Interviewer: What is the target, and where is the site?

Designer: It is an SDR family NAD(P)-dependent oxidoreductase from Enterobacteriaceae, possibly just one domain. The site spans a helical surface, a neighbouring strand and a loop.

Interviewer: The target sequence is: MKLDLTGKVAVVSGSTSGIGQGIAAGLAKAGATVVVVGRKQRGVDDSMAAIATQTPTASLRGVVADLSTEDGVAALIAAVPT

The starting binder, a nanobody, is: QVQLQESGGGSVQPGGSLTLSCAASGYTSNIIFMGWFRQAPGKENEGVAAIFSSNGKTTYADSVKGRFTISRDNAKDTVYLRMNSLKPEDTAIYYCASLNRLYNYYDYKQYWGQGTQVTVSS

Predicted structure:
Amino acid sequence: MKLDLTGKVAVVSGSTSGIGQGIAAGLAKAGATVVVVGRKQRGVDDSMAAIATQTPTASLRGVVADLSTEDGVAALIAAVPT
Amino acid sequence: QVQLQESGGGSVQPGGSLTLSCAASGYTSNIIFMGWFRQAPGKENEGVAAIFSSNGKTTYADSVKGRFTISRDNAKDTVYLRMNSLKPEDTAIYYCASLNRLYNYYDYKQYWGQGTQVTVSS
Repeated sequence: MKLDLTGKVAVVSGSTSGIGQGIAAGLAKAGATVVVVGRKQRGVDDSMAAIATQTPTASLRGVVADLSTEDGVAALIAAVPT
Repeated sequence: QVQLQESGGGSVQPGGSLTLSCAASGYTSNIIFMGWFRQAPGKENEGVAAIFSSNGKTTYADSVKGRFTISRDNAKDTVYLRMNSLKPEDTAIYYCASLNRLYNYYDYKQYWGQGTQVTVSS
């Protein structure tokens, strides 16, 4: 199956591992911008690296935010590309 | 804003060894990982090995585990790929790559070297 997700945005958790990271990498390979969100910068960076090592050409964005809070959700919304 | 320069490619016979190096220059403080990708004729670009800046963790493609070793010289922002027991299927252009967090802290960007040819033939 060949997908073209150019211009689409996928939001994934920075604690995602295994199958979730593979799915995120597949979406990025199809052209989606992948936004990784997590509570800690290191978790976001590690997830980014895991995705990028699987997908050589990727549009990636990372957000350190706590999505259980209104401020965290606002930070994510602000970081999502338009 | 980061430049990557590979070296060490060449031709070897099956079973031989090569060591690739990649020097990063420019704005290197936000490198998340450095690593190697390769592209063989008619195949997709694939990840070979990477070393993560946060904890020094290394990853390898299954096809190279036990034969290739990635290492890093932190003082010079240089990574090395030691390739042992080379096989004809390792023939490819090898690219150094980095993932960097940009100034705005939301964007991440991959930077690529020019590539170095590795040829393994009898």

How should we read the comparisons?

Designer: Every structure and outcome comes from prediction, not measurement. Each step is compared with the parent sequence, the best design so far. Numbering is sequential along each chain, not by an antibody scheme.

Interviewer: What do Y105->N and D107->N do in CDR3?

Designer: The pair scores about level with the parent sequence, which stays. Position 105 loses a faint touch on target G62, and 107 trades its salt bridge with target R61 for a hydrogen bond. Binder Y106 and Y108 stop packing against R61, while Y108 gains target V44 and loses its backbone bond to target L60.

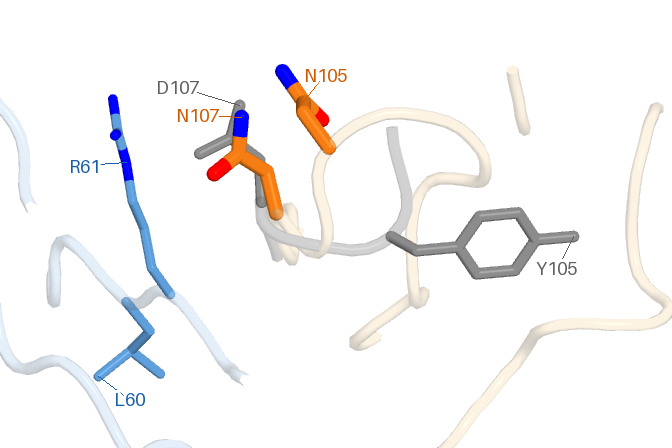
D107->N and Y105->N near target L60 and R61, with old side chains gray, new ones orange and target residues blue. Throughout, dashed lines are the polar contacts of just the one model drawn; the description keeps to bonds found in a majority of the models.

Interviewer: And L99->W, also in CDR3?

Designer: It scores below the parent sequence. Leucine rests against target M48 and A52. The variant cannot be placed reliably, but tryptophan may be too bulky for that nonpolar patch.

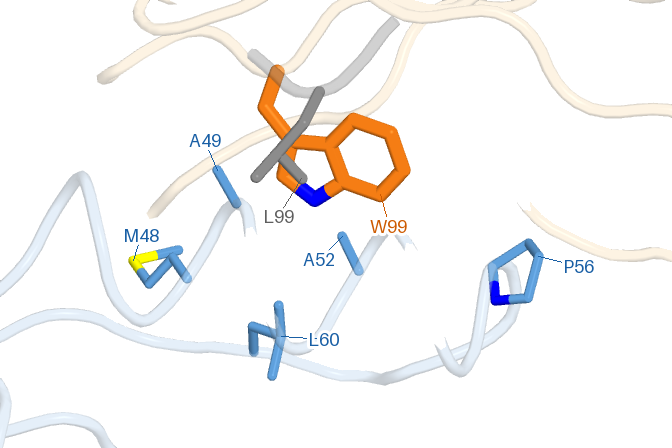
L99->W beside target M48, A52 and L60.

Interviewer: What about I32->V in CDR1 with Y103->T in CDR3?

Designer: The score is essentially unchanged, and neither is kept. Isoleucine lies against target D45, while Y103 has no consistent partner. The variant's position is uncertain, so its contacts are unknown.

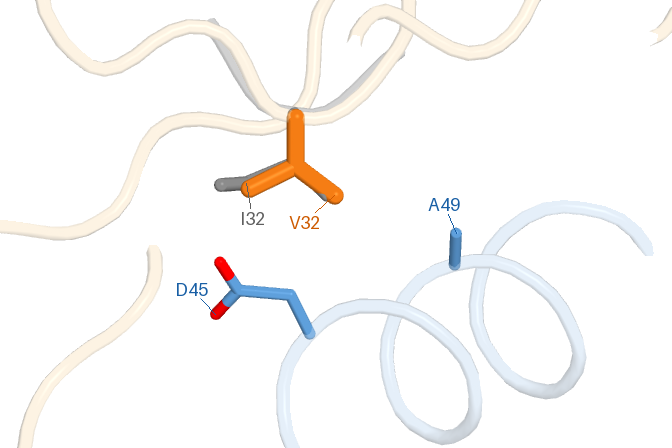
I32->V near target D45 and A49.

Interviewer: Suppose S54->I in CDR2 accompanies Y108->N in CDR3?

Designer: That step scores below the parent sequence. S54 only grazes target R42 and D46. Y108 hydrogen-bonds to target Q41 and D45, lies against M48, R61 and G62, and pairs backbones with L60. Losing that ring is the likelier cause, though the replacements come together and yield no dependable structure.

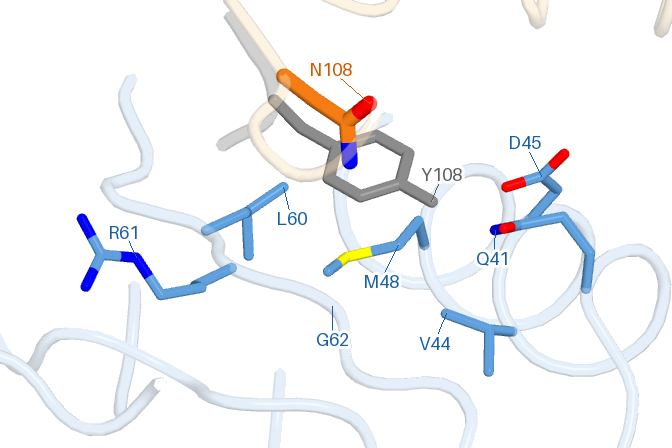
Y108->N overlaid on the parent's pose, with target Q41, D45, M48 and R61.

Interviewer: How does L99->R fare?

Designer: Arginine scores below leucine. Its placement is unresolved, but a charged group plausibly suits target M48 and A52 less well than leucine's hydrocarbon does.

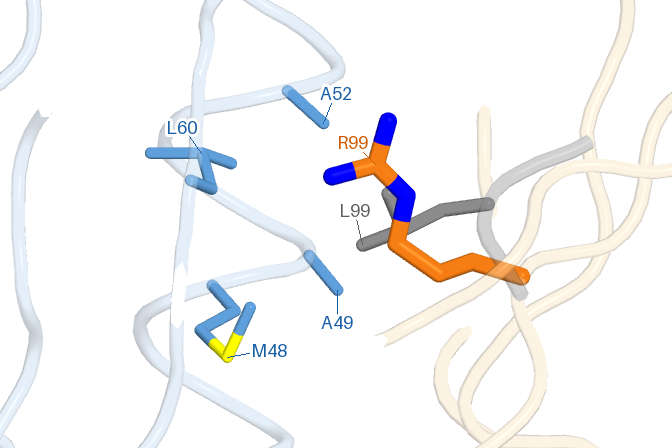
L99->R beside target M48, A52 and L60.

Interviewer: What of R101->Y and Y108->W in CDR3?

Designer: Together they score below the parent sequence. R101 leans on target Q41 and forms a salt bridge with target D45, which tyrosine cannot reproduce. Tryptophan also lacks Y108's hydroxyl. Either could matter, and the new contacts are uncertain.

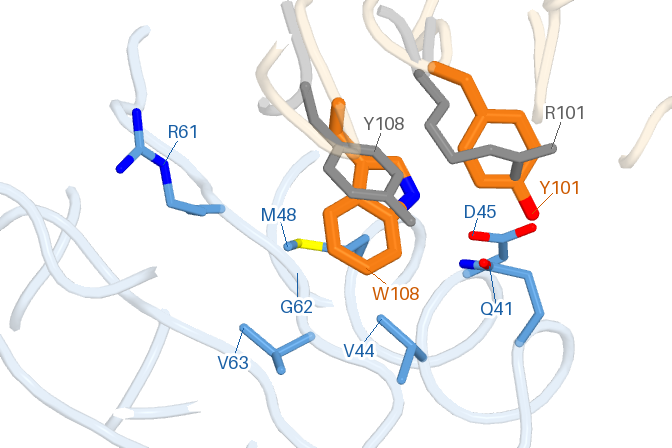
Y108->W and R101->Y overlaid on the parent's pose, with target Q41, D45 and M48.

Interviewer: And I32->Y with R101->Q?

Designer: The variant scores below the parent sequence. Both original residues meet target D45. Losing the positive charge beside that acid may hurt, as may the larger ring at 32, but no trustworthy pose settles it.

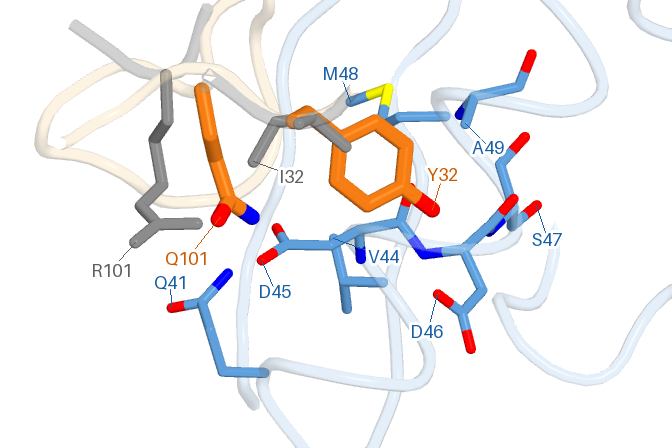
I32->Y and R101->Q overlaid on the parent's pose, with target Q41, D45 and A49.

Interviewer: What happens with F33->V in CDR1?

Designer: It scores above the parent sequence and is carried forward. Phenylalanine touches target A49, A52 and T53, and valine keeps A49 and T53. Binder F37, A50 and L99 gain contacts with target T55, T53 and L60, respectively. The smaller side chain may let its neighbours settle closer.

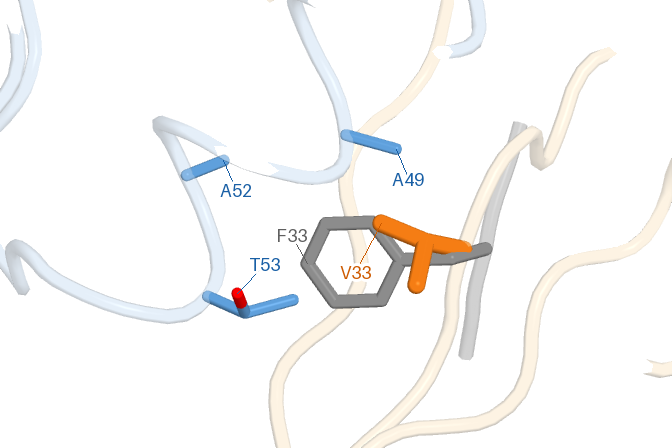
F33->V facing target A49, A52 and T53.

Interviewer: How about L99->E with Y108->N?

Designer: That scores far below the new parent sequence. L99 now meets target M48, A52 and L60, while Y108 links the target's helix and strand. No reliable arrangement emerges, but an acid facing nonpolar residues and a missing ring could both cost.

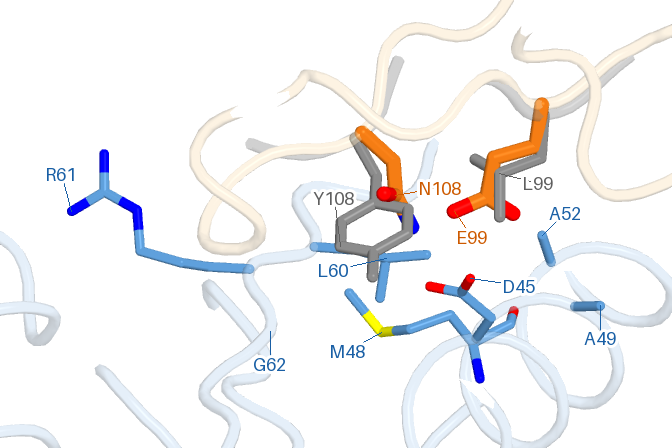
Y108->N and L99->E overlaid on the parent's pose, with target D45, M48, A52 and L60.

Interviewer: And Y108->W alone?

Designer: Tryptophan scores below tyrosine. It sits against target V44, M48 and G62 and still hydrogen-bonds to D45, but the bonds to Q41 and L60 go. Binder L99 loses target L60, and binder Y106 and Q110 lose bonds to the target backbone at G62 and A58. The larger ring seems to unsettle CDR3.

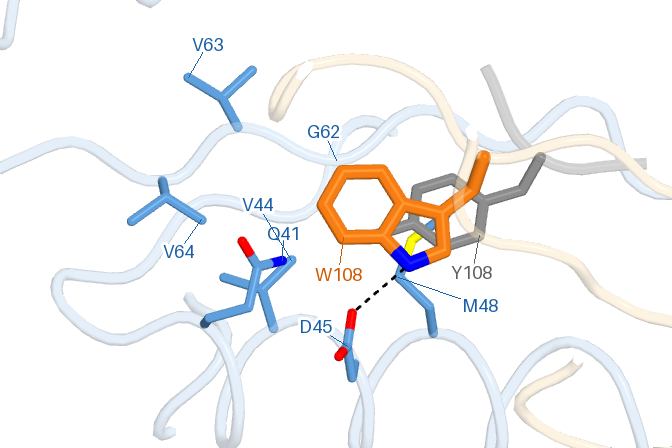
Y108->W among target Q41, V44, D45, M48 and G62.

Interviewer: What does I32->A do?

Designer: The score falls far below the parent sequence's. Isoleucine covers target D45 and A49 here. Alanine may be too short to do so, although the variant's pose is undetermined.

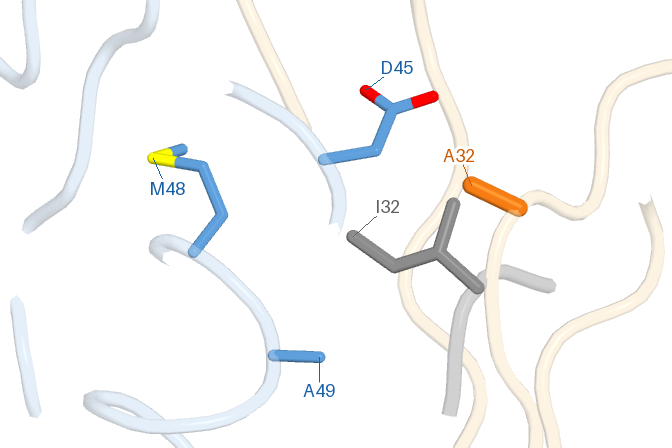
I32->A near target D45, M48 and A49.

Interviewer: And Y105->S?

Designer: This replacement scores above the parent sequence and is kept. Tyrosine only brushes target Q41 and G62, and serine makes no lasting contact, so the contacts do not explain the gain.

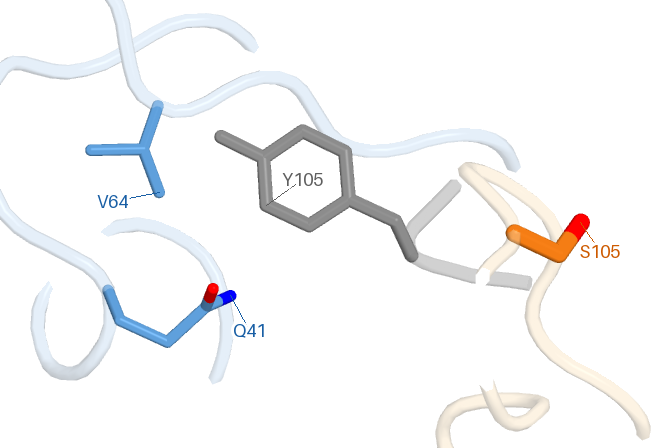
Y105->S with target Q41 and V64.

Interviewer: What if I32->V comes with F52->Y in CDR2?

Designer: The pair scores above the parent sequence, and both go forward. Valine keeps target D45 but lets go of A49. Phenylalanine rests on target A49 and A50, whereas tyrosine meets D46 and A49 and hydrogen-bonds to the backbone of A50. Its hydroxyl may help, but this step isolates neither replacement.

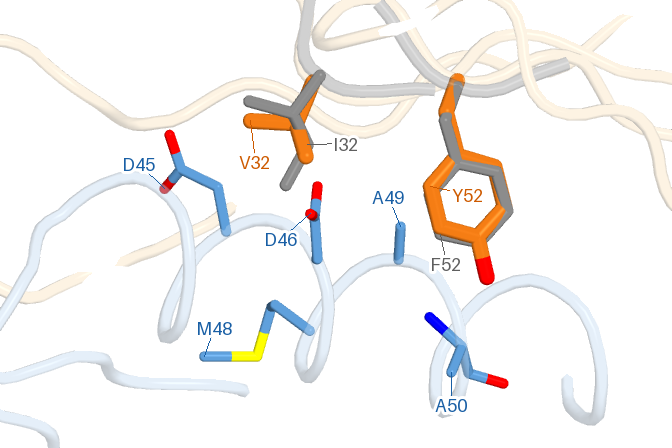
F52->Y and I32->V along target D45, D46, A49 and A50.

Interviewer: How does K109->Y in CDR3 compare?

Designer: It scores below the parent sequence. Neither side chain steadily touches the target. Binder Q110 loses its hydrogen bond to the backbone of target T55, suggesting an indirect effect on the loop.

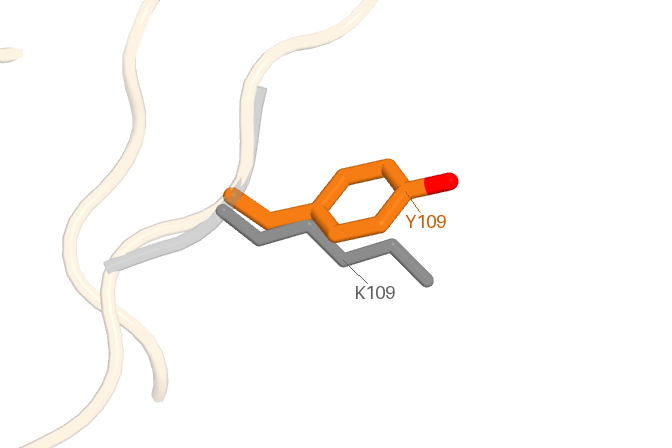
K109->Y, with no target residue near enough to draw.

Interviewer: And its neighbour, Q110->S?

Designer: Serine scores below glutamine. The bond to target T55 gives way to a glancing touch on target P56, and binder framework residues F37 and N45 lose T55 and P56, respectively. Serine probably lacks the reach.

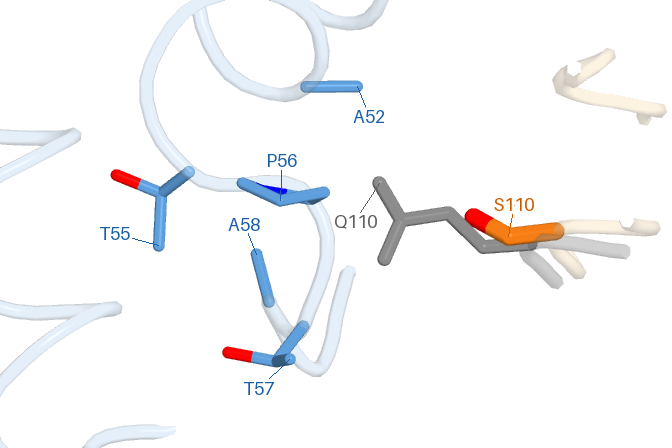
Q110->S near target A52, T55 and P56.

Interviewer: What about Y103->L with Q110->M?

Designer: They score above the parent sequence and are both kept. Position 103 has no stable contact before or after. Methionine exchanges the T55 hydrogen bond for nonpolar packing against target A52 and P56, which may help, though the pair shares the credit. The same framework contacts vanish as with serine, so their loss need not lower the score.

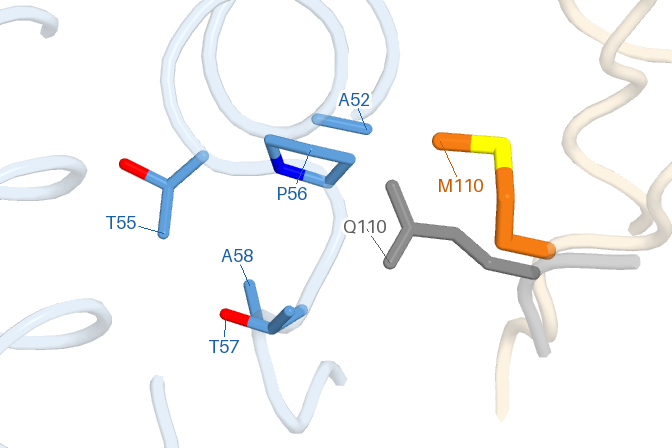
Q110->M near target A52, T55 and P56.

Interviewer: And Y106->V with D107->N in CDR3?

Designer: This step scores far below the parent sequence. Valine preserves the backbone bond to target G62 but loses tyrosine's packing against target R61, V63, A78 and A79. Asparagine again turns the R61 salt bridge into a hydrogen bond. Since the earlier pair containing D107->N scores about level, the lost ring is the likelier cause.

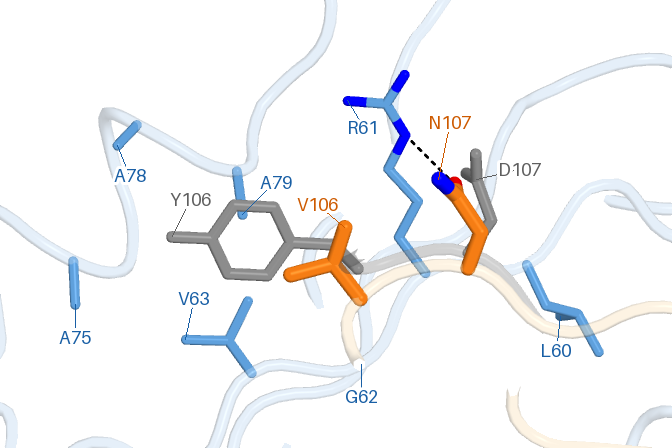
Y106->V and D107->N beside target R61, G62, V63, A78 and A79.

Interviewer: Which design is best overall?

Designer: The one carrying I32->V, F33->V, F52->Y, Y103->L, Y105->S and Q110->M. It scores far above the start, and its interface is predicted with confidence.

Its sequence is: QVQLQESGGGSVQPGGSLTLSCAASGYTSNIVVMGWFRQAPGKENEGVAAIYSSNGKTTYADSVKGRFTISRDNAKDTVYLRMNSLKPEDTAIYYCASLNRLLNSYDYKMYWGQGTQVTVSS

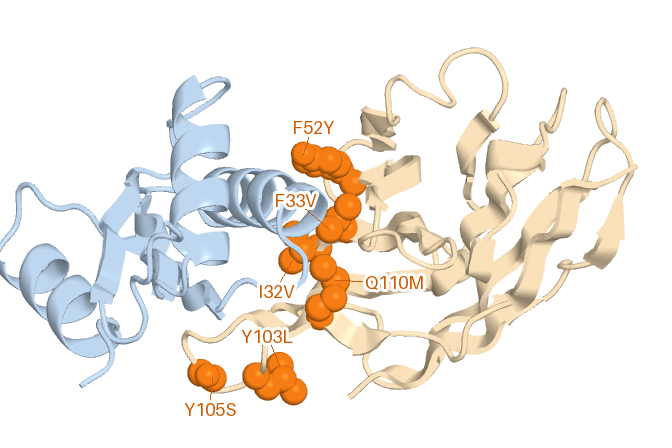
The final complex, with the target pale blue, the binder pale orange and side chains that differ from the start as orange spheres.

Interviewer: What does this target want from a binder?

Designer: The predictions favor a CDR3 spanning the target's helix and strand. That means tyrosine at 108 to bond with target Q41 and D45, tyrosine at 106 to cover R61, V63, A78 and A79, and leucine at 99 against M48 and A52. Binder R101, D107 and E44 supply opposite charges for target D45, R61 and K29, though no step isolates their value.

Along the helix, they favor valine over phenylalanine at binder position 33 and a branched nonpolar residue at 32. Tyrosine at 52 and methionine at 110 are supported only within paired replacements, and the tyrosine's hydrogen bond is absent from the final model. Binder F37 and W112 join M110 around target P56.

On the binder, the predictions disfavor extra bulk or charge at 99, tryptophan at 108, alanine at 32, tyrosine at 109 and serine at 110, along with the combinations that remove R101 or the rings at 106 and 108.